The target is the energy transducer TonB from Prosthecochloris.

Target sequence: MEHQKYYPRMAKRLSHEGVVHLKLVIAANGSIAELKLLMSSGYSSLDNAALEAVKKAAPFPDPQGYDRKDIALTIPLSYSLY

Starting antibody Fv, with heavy (HC) and light (LC) chains each numbered sequentially: VH: QVQLVQSGAEVKKPGSSVKVSCKASGGSFSNLLISWVRQAPGQGLEWMGWIFPGLGIENYAQKFQGRVIITADESSNTAYMELNSLKSEDTAVYYCAKDLPVETSRGILEYLGALDIWGQGTMVTVSS VL: DIVLTQTPLSLPVSLGDQASISCRSSQSVLDSDGDNLLHWYLQKPGQSPKLLIYKISNRYSGVPDRFSGSGSGTDFTLKISRVEAEDLGVYFCSQTTYGLYLTFGAGTKLELK

Folding the sequences together gives this model.
């Protein structure tokens, strides 16, 4: 996820910062079964960048050992200018 | 059942760093979501962050962002928490703990932040 | 940030008493089934915390049925129907927030009178 993340150019120029909260459901084969915005950073450019970063990170490693069930977690993508 | 065993106590000087290990056994390490939680003497619990090694995902509490690094080594089934620029306020017991997956009505395993198995804790003392 | 407020901070009891501990959150966060992500732990002196109750009212494996959790919205309660000596210690509520951020209440010390 972090190596797929990029800071949108206009958001960087305007000093937009925030945390994007996503619901991610990963299928047993590592593909994305569901991806949903739970809480906006307050800036659509950061929200869209976070969604794209997660999509580019797929496929994920196969979550072995859970009877081949889908796995759900909430994840944050943080955007800060340091 | 999963067991979490942590490295031993450490005494550190202000400005230094500490790296605490948490070795998992009795389960699939790649399927563990491991949180780090600390407790200063006589105080409550403070969450620091988590790592999901099998998915390559980690997250930090905002208070610790920039000072904490949480990593994992799948070959040794060990998670690590490194805290930099130590201050006396960082004197605490540091715990690792795994998250309990819970099956939803749709048959999905969801990680909900309920920490069911805890390591024994690692005392870190920061003093001059 | 989400804040959890526990009351009371200290609860003196006699063995056999009913005990009730309150946890109030500044915000409600739900799982995919619409259930609040509110959990309870017991920490005995010198020990790691132990999970008692997850998602308001679900007893973790091995937890006696004298422990019960209830609540909705932002107001939650842990009850112990008859306090035993092994129940003494500090009780923490915890809430999972967005992004699997965890917050803890300040704790309630259950102690003998």
């Amino acid at each position: 996820m972090e190596h797929q993340k990029y800071y949108p150019r206009m958001a960087k120029r305007l000093s937009h910062e925030g945390v994007v909260h996503l619901k991610l459901v990963i299928a047993a084969n590592g593909s994305i079964a569901e991806l949903k915005l739970l809480m906006s950073s307050g800036y659509s450019s950061l929200d869209n960048a976070a969604l794209e970063a997660v999509k580019k990170a797929a496929p994920f490693p196969d979550p072995q050992g859970y009877d081949r069930k889908d796995i759900a977690l909430t994840i944050p993508l943080s955007y800060s200018l340091y | 059942q999963v067991q979490l065993v942590q490295s031993g106590a450490e005494v550190k000087k202000p400005g230094s760093s500490v790296k605490v290990s948490c070795k998992a056994s009795g389960g699939s390490f790649s399927n563990l979501l491991i949180s780090w939680v600390r407790q200063a003497p006589g105080q409550g619990l403070e969450w620091m962050g988590w790592i999901f090694p099998g998915l390559g995902i980690e997250n930090y509490a905002q208070k610790f962002q920039g000072r904490v690094i949480i990593t994992a080594d799948e070959s040794s089934n060990t998670a690590y928490m490194e805290l930099n620029s130590l201050k006396s306020e960082d004197t605490a017991v540091y715990y690792c703990a795994k998250d309990l997956p819970v099956e939803t009505s749709r048959g999905i395993l969801e990680y909900l932040g309920a920490l069911d198995i805890w390591g024994q804790g690692t005392m870190v003392t920061v003093s001059s | 940030d989400i804040v959890l407020t526990q009351t009371p901070l200290s609860l003196p009891v006699s063995l056999g008493d009913q005990a009730s501990i309150s946890c109030r959150s500044s915000q409600s966060v739900l799982d995919s089934d619409g259930d609040n992500l509110l959990h309870w732990y017991l920490q005995k002196p010198g020990q790691s915390p132990k999970l008692l109750i997850y998602k308001i009212s679900n007893r973790y494996s091995g937890v006696p049925d004298r422990f019960s959790g209830s609540g909705s919205g932002t107001d939650f309660t842990l009850k112990i129907s008859r306090v035993e000596a092994e129940d003494l210690g500090v009780y923490f509520c915890s809430q999972t927030t967005y992004g699997l951020y965890l917050t803890f209440g300040a704790g309630t010390k259950l102690e003998l009178k």

None of these antibodies has been made or tested, so every structure and binding effect here is a prediction.

## HC Leu55→Val and LC Tyr98→Thr

HC Leu55 in CDR-H2 packs against target Ile26. LC Tyr98 in CDR-L3 touches target His21 and Met39 and makes a backbone hydrogen bond to His21. With Leu55→Val and Tyr98→Thr, predicted binding is preserved, and the starting design remains the parent sequence. HC Val55 finds target Phe60, while LC Thr98 only grazes Leu38. A smaller hydrophobe seems acceptable at HC 55, and the LC tyrosine may contribute little.

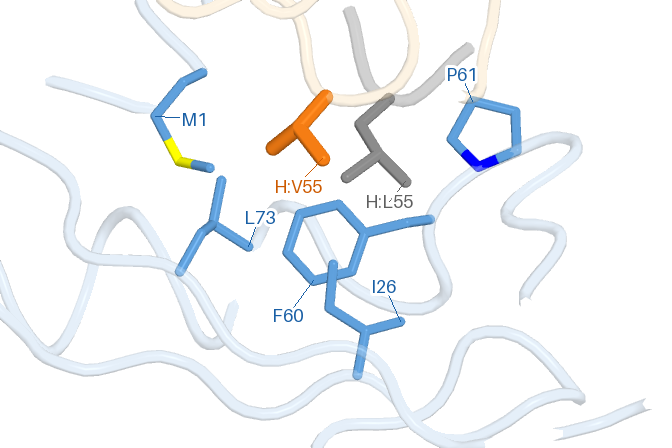
HC Leu55→Val, with the old side chain in gray, the new one in orange, and target Met1, Ile26, Phe60, Pro61 and Leu73 in blue. The close-ups each come from a single predicted structure, whose polar contacts are dashed; a bond that most other predictions lack is treated as absent in the text.

## LC Leu100→Ile

LC Leu100 in CDR-L3 makes a backbone hydrogen bond to target Thr74. Applied to the parent sequence, Leu100→Ile is predicted to favor binding, and it is carried forward. The isoleucine packs against target Thr74 and Pro76, while LC Tyr98 and Tyr101 gain hydrogen bonds to Thr74 and His21, respectively. Branching close to the backbone probably fits this target strand better, outweighing a few lost HC contacts.

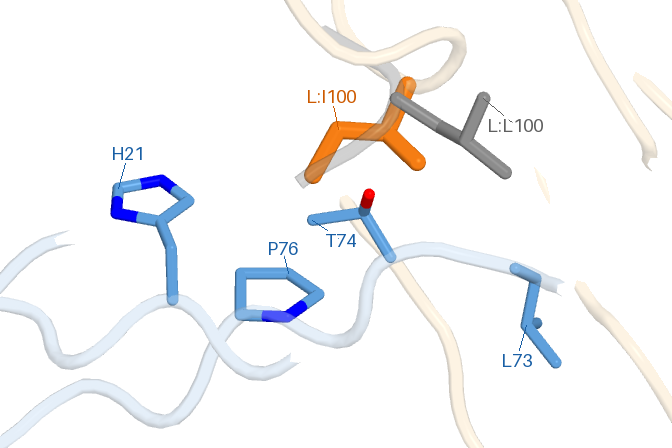
LC Leu100→Ile beside target His21, Leu73, Thr74 and Pro76.

## HC Arg106→Leu

HC Arg106 in CDR-H3 forms a salt bridge with target Glu34 and lies near the like-charged Lys23. The Arg106→Leu variant's modelled grip is looser than before, so the swap is dropped. Leucine makes no lasting target contact. The cost may come from putting a neutral, greasy side chain in charged surroundings.

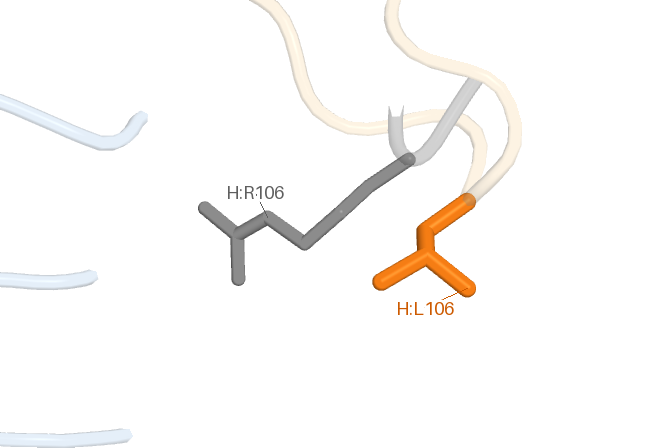
HC Arg106→Leu, with the old binder overlaid on the new pose and no target residue near enough to draw.

## HC Asn31→Leu and HC Trp50→Gln

HC Asn31 in CDR-H1 rests on target Pro63, and HC Trp50 in CDR-H2 on Pro76. The variant with Asn31→Leu and Trp50→Gln behaves as a compromised binder in the prediction and is set aside. HC Leu31 still touches target Pro63, but HC Gln50 loses contact, and HC Tyr111 leaves target Leu73. Removing a broad aromatic face from a proline is a plausible cause, though neither swap is tried alone.

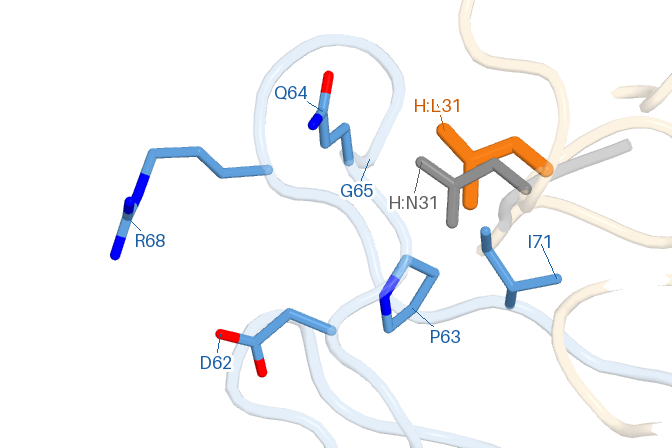
HC Asn31→Leu near target Asp62, Pro63, Gln64 and Gly65.

## LC Ser32→Asp

LC Ser32 in CDR-L1 hydrogen-bonds to target Lys23. Under Ser32→Asp, computed binding is preserved, and the parent sequence stays. The aspartate forms salt bridges with target Lys23 and Lys36 and touches Leu38, while LC Asp33 also pairs with Lys23. The charges match, but surface salt bridges may only just repay the cost of shedding water.

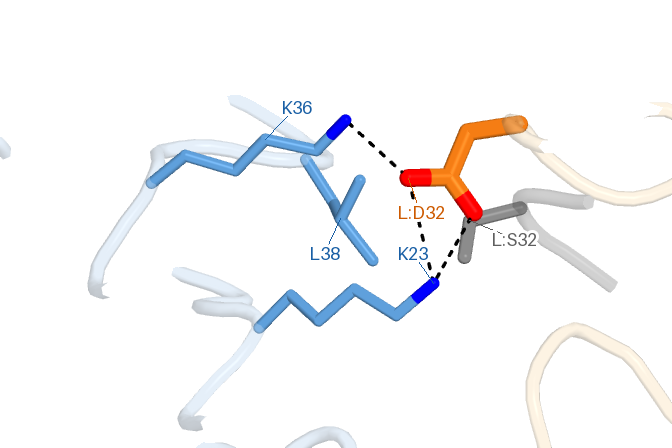
LC Ser32→Asp with target Lys23, Lys36 and Leu38.

## HC Leu55→Asn and HC Leu109→Glu

In the parent sequence, HC Leu55 sits among target Met1, Ile26, Phe60 and Leu73. HC Leu109 in CDR-H3 lies against target Lys69 and shares backbone hydrogen bonds with Asp70 and Ala72. Together, Leu55→Asn and Leu109→Glu are predicted to disfavor binding strongly, and neither is kept.

HC Glu109 retains those contacts, but HC Asn55 only brushes the hydrophobic patch, and HC Tyr111 loses its backbone bond to target Ala72. A polar amide facing nonpolar side chains is a likely culprit, although the glutamate may share the blame.

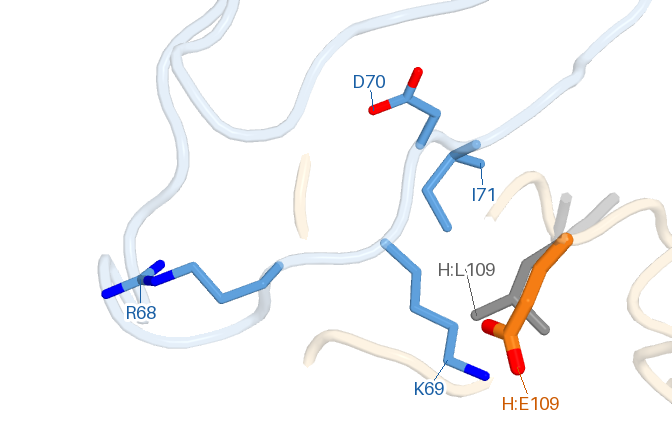
HC Leu109→Glu alongside target Arg68, Lys69, Asp70 and Ile71.

## HC Tyr111→Phe and LC Ile100→Phe

HC Tyr111 in CDR-H3 touches target Ile71 and Leu73 and pairs with the Ala72 backbone. LC Ile100 covers target Thr74 and Pro76. With Tyr111→Phe and Ile100→Phe, the predicted grip is looser than before, and both are discarded. HC Phe111 keeps its backbone bond but trades target Leu73 for Tyr66. LC Phe100 adds target His21, while HC Trp50 comes off Pro76. The larger LC side chain may crowd that proline, but the two effects cannot be separated.

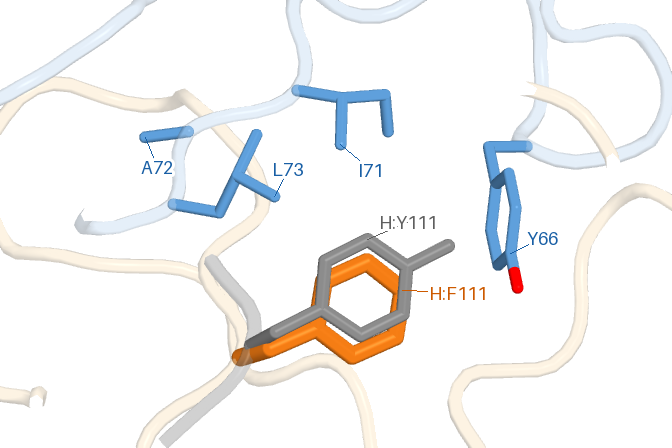
HC Tyr111→Phe with target Tyr66, Ile71, Ala72 and Leu73.

## HC Asn59→Asp

HC Asn59 in CDR-H2 packs against target Pro76. Variant Asn59→Asp is modelled as a severely compromised binder and is not retained. The pose shifts, the aspartate hardly reaches target Pro76, HC Trp50 loses that proline, and LC Tyr98 loses its bond to target Thr74. Since asparagine and aspartate are nearly the same shape, the likely problem is a negative charge against a nonpolar ring, or the loss of the amide's hydrogen-bond donor.

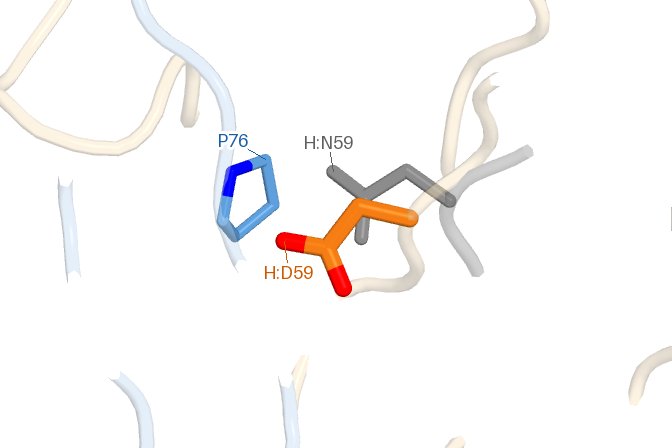
HC Asn59→Asp next to target Pro76.

## HC Gly54→Leu and HC Leu55→Ile

In CDR-H2, HC Gly54 just brushes target Pro61, while HC Leu55 contacts Met1, Ile26, Phe60 and Leu73. Predicted binding under Gly54→Leu and Leu55→Ile is improved, and both join the parent sequence. HC Leu54 packs against target Pro61 and Pro63. HC Ile55 keeps target Met1, Phe60 and Leu73 and exchanges Ile26 for Leu24 and Ile75. The pair probably buries more nonpolar surface, though the share of each is unknown.

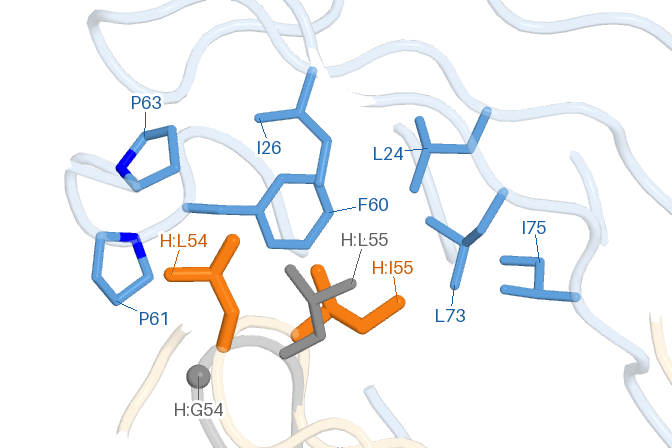
HC Gly54→Leu and Leu55→Ile among target Leu24, Ile26, Phe60, Pro61, Pro63, Leu73 and Ile75.

## HC Tyr111→Ile and LC Asp33→Glu

HC Tyr111 contacts target Ile71, Leu73 and the Ala72 backbone, and LC Asp33 in CDR-L1 forms a salt bridge with target Lys23. Applied together, Tyr111→Ile and Asp33→Glu are binding-neutral in the model and are not adopted. HC Ile111 reproduces the tyrosine's contacts, suggesting that a ring is unnecessary there. LC Glu33 loses the bridge, which may be minor or offset by new packing from LC Tyr98 and Tyr101.

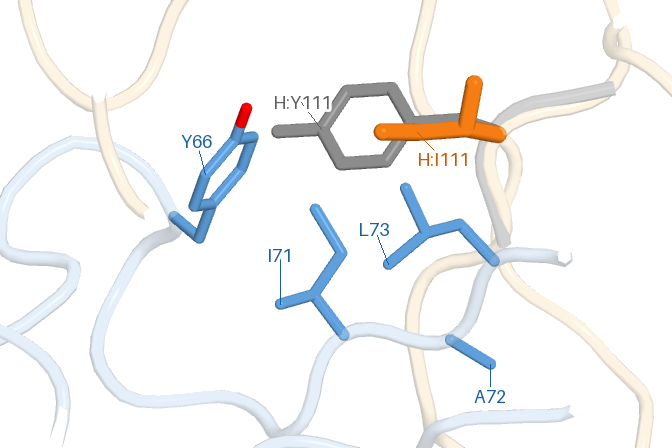
HC Tyr111→Ile with target Tyr66, Ile71, Ala72 and Leu73.

## LC Tyr98→Lys

LC Tyr98 leans on target Met39. The Tyr98→Lys variant's expected grip is no tighter or looser than before, so tyrosine stays. The lysine only skims target Thr74. As with the earlier threonine, this suggests that the tyrosine ring carries little of the interface.

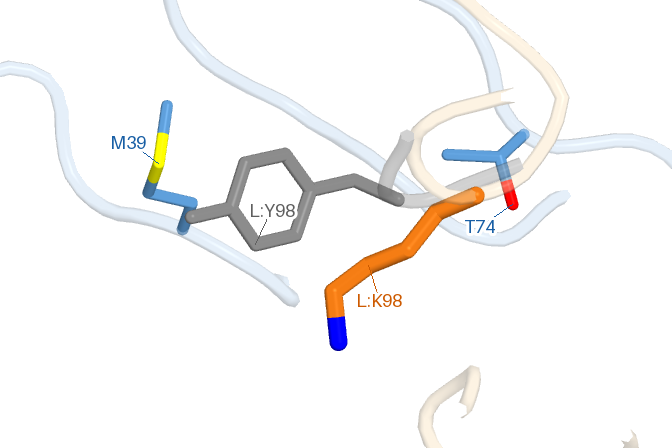
LC Tyr98→Lys near target Met39 and Thr74.

## HC Arg106→Lys

HC Arg106 pairs with target Glu34, close to Lys23. Variant Arg106→Lys is predicted to bind on a par with the parent sequence, which is unchanged. Lysine holds no steady contact, while HC Gly107 gains a backbone bond to target Asp70. Both lysine and leucine lose the salt bridge, yet only leucine does worse. Positive charge or water compatibility may therefore matter more than the bridge, though the parent sequences differ.

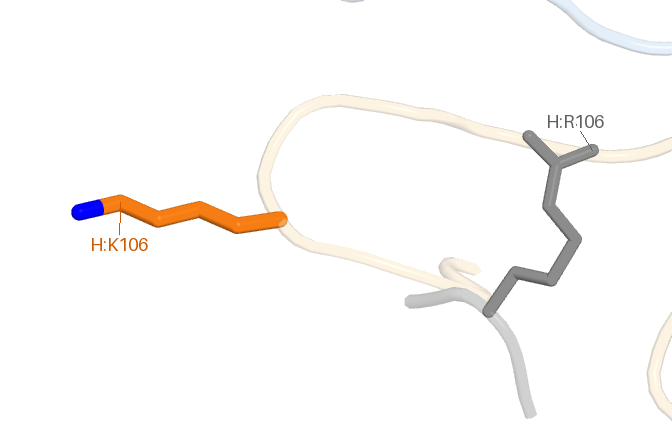
HC Arg106→Lys, with the old binder superimposed on the new pose and no target residue within drawing range.

## HC Ala114→Ile and LC Ser32→Asp

HC Ala114 in CDR-H3 has no stable target contact, and LC Ser32 now only grazes target Lys23 and Leu38. With Ala114→Ile and Ser32→Asp, computed binding is improved, and both are carried forward. LC Asp32 again bridges target Lys23 and Lys36 and touches Leu38, while LC Asp33 releases Lys23. HC Ile114 stays off the target.

The aspartate alone was neutral in an earlier parent sequence, so it cannot simply take the credit. The isoleucine might brace CDR-H3, but the contacts do not settle this.

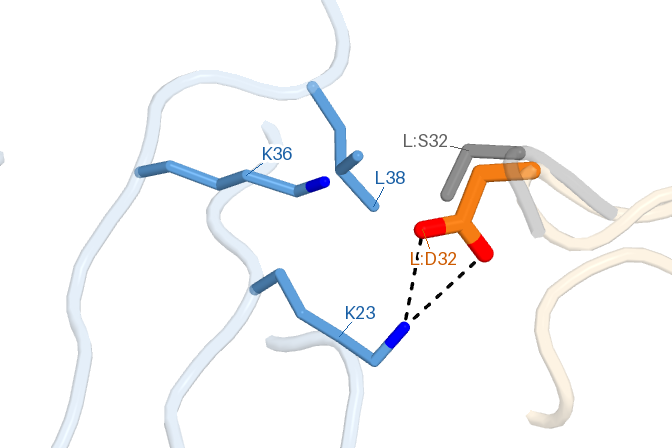
LC Ser32→Asp facing target Lys23, Lys36 and Leu38.

## HC Leu100→Tyr

HC Leu100 in CDR-H3 makes no persistent target contact. Applied to the parent sequence, Leu100→Tyr is predicted to be binding-neutral and is left out. Tyrosine also misses the target, which probably explains the indifference, although LC Asp33 regains its bridge to target Lys23.

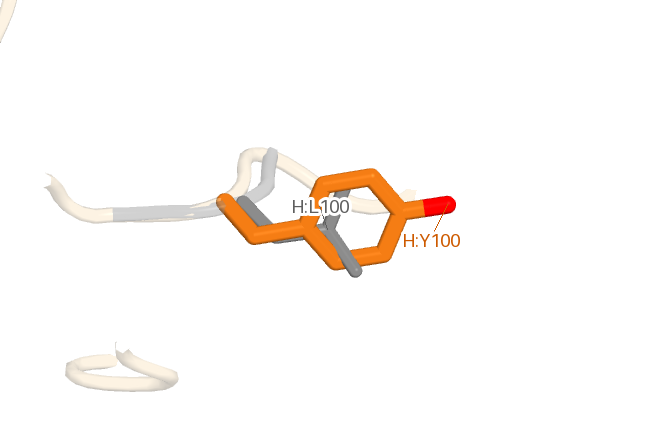
HC Leu100→Tyr, with no target residue close enough to show.

## HC Ile57→Ser and LC Leu30→Val

HC Ile57 in CDR-H2 packs against target Ile75 and Pro76, while LC Leu30 in CDR-L1 has no regular contact. With Ile57→Ser and Leu30→Val, the modelled grip is about the same as before, and neither is kept. HC Ser57 retains only glancing contacts, and LC Val30 makes none. The isoleucine's packing appears dispensable, unless small LC gains at target Lys23 and Leu38 compensate.

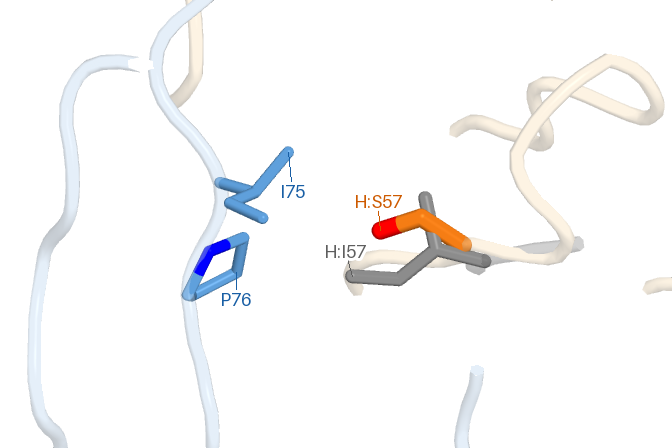
HC Ile57→Ser beside target Ile75 and Pro76.

## HC Ile57→Ser and LC Thr97→Gly

HC Ile57 rests on target Ile75 and Pro76, and LC Thr97 in CDR-L3 makes no lasting contact. The variant with Ile57→Ser and Thr97→Gly behaves like the parent sequence in the prediction and does not replace it. HC Ser57 just brushes target Ile75, and LC Gly97 remains out of contact. A second neutral result with a different partner swap strengthens the inference that HC 57 needs little bulk.

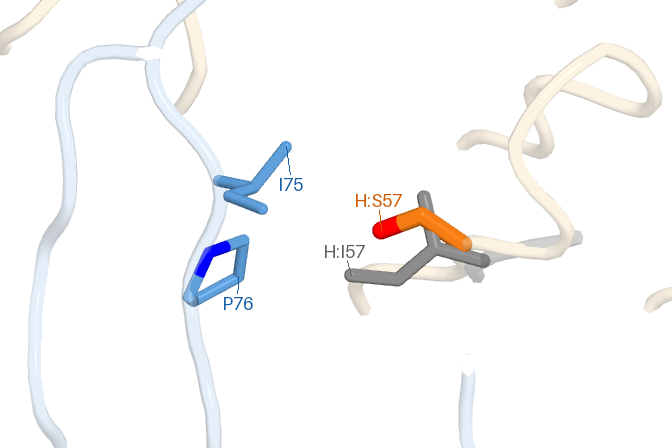
HC Ile57→Ser with target Ile75 and Pro76.

## HC Leu54→Met and HC Tyr111→His

HC Leu54 covers target Pro61 and Pro63, and HC Tyr111 contacts Ile71 and the Ala72 backbone. Under Leu54→Met and Tyr111→His, predicted binding is preserved, and the parent sequence stands. HC Met54 touches target Ile26, Pro63 and Tyr66. HC His111 keeps the tyrosine's contacts and adds packing and a hydrogen bond to target Tyr66. These gains may be balanced by the loss of HC Asn31's hydrogen bonds and HC Glu103's bridge to target Lys69.

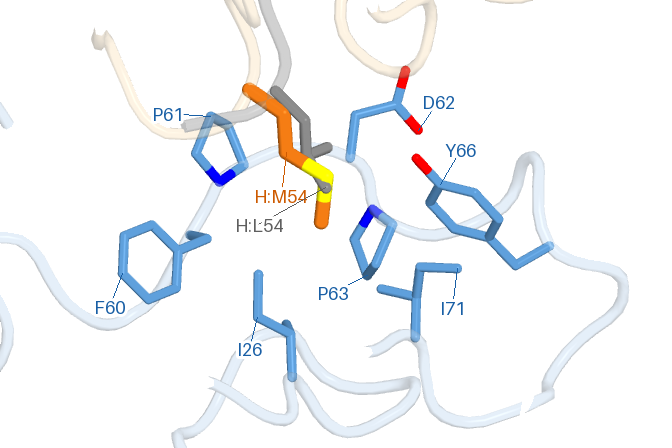
HC Leu54→Met near target Ile26, Pro61, Pro63 and Tyr66.

## HC Gly56→Asp and LC Tyr101→Asn

HC Gly56 in CDR-H2 skims target Met1 and Glu2. LC Tyr101 in CDR-L3 packs against target His21 and hydrogen-bonds to it. Together, Gly56→Asp and Tyr101→Asn are computed to be binding-neutral and are not taken up. HC Asp56 merely grazes the target's N-terminus, and LC Asn101 loses contact. LC Ile100 now touches target His21, perhaps covering for the missing ring.

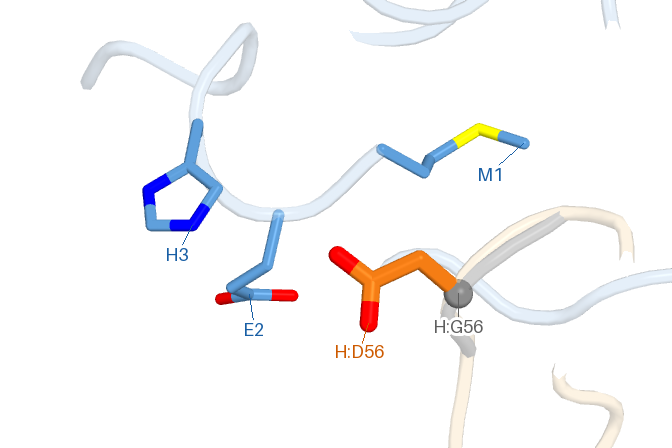
HC Gly56→Asp near target Met1, Glu2 and His3.

## The resulting design

The best design carries HC Gly54→Leu, Leu55→Ile and Ala114→Ile, with LC Ser32→Asp and Leu100→Ile. It is predicted to bind far better than the starting antibody, and its interface is modelled with confidence.

Final sequence: VH: QVQLVQSGAEVKKPGSSVKVSCKASGGSFSNLLISWVRQAPGQGLEWMGWIFPLIGIENYAQKFQGRVIITADESSNTAYMELNSLKSEDTAVYYCAKDLPVETSRGILEYLGILDIWGQGTMVTVSS VL: DIVLTQTPLSLPVSLGDQASISCRSSQSVLDDDGDNLLHWYLQKPGQSPKLLIYKISNRYSGVPDRFSGSGSGTDFTLKISRVEAEDLGVYFCSQTTYGIYLTFGAGTKLELK

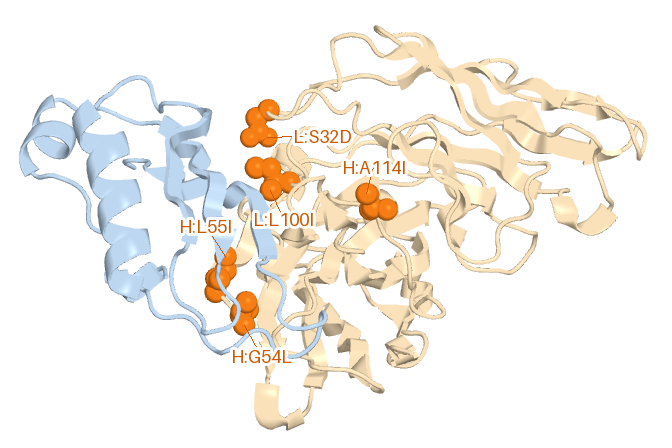
The whole final complex, with the target pale blue, the binder pale orange and side chains that differ from the start as orange spheres.

## What the predictions favor

The predictions favor nonpolar side chains at HC 54 and 55: leucine against target Pro61 and Pro63, and isoleucine against Met1, Phe60 and Leu73. Around target Thr74 and Pro76, they favor isoleucine at LC 100, tryptophan at HC 50 and neutral asparagine at HC 59. All four variants in which HC Trp50 is replaced or loses Pro76 have weaker predicted binding.

CDR-H3 runs along target Asp70 to Ala72, held by backbone bonds from HC 109 and 111, and the latter accepts isoleucine or histidine in place of tyrosine. Aspartate at LC 32 complements target Lys23 and Lys36, though its predicted benefit appears only alongside HC Ile114. HC 106 does best with arginine or lysine. HC 57, HC 100, LC 98 and LC 101 look permissive.

The clearest things to avoid are aspartate at HC 59 and leucine at HC 106. Asparagine at HC 55, glutamine at HC 50 and phenylalanine at LC 100 are also suspect, although each appears only in a double swap.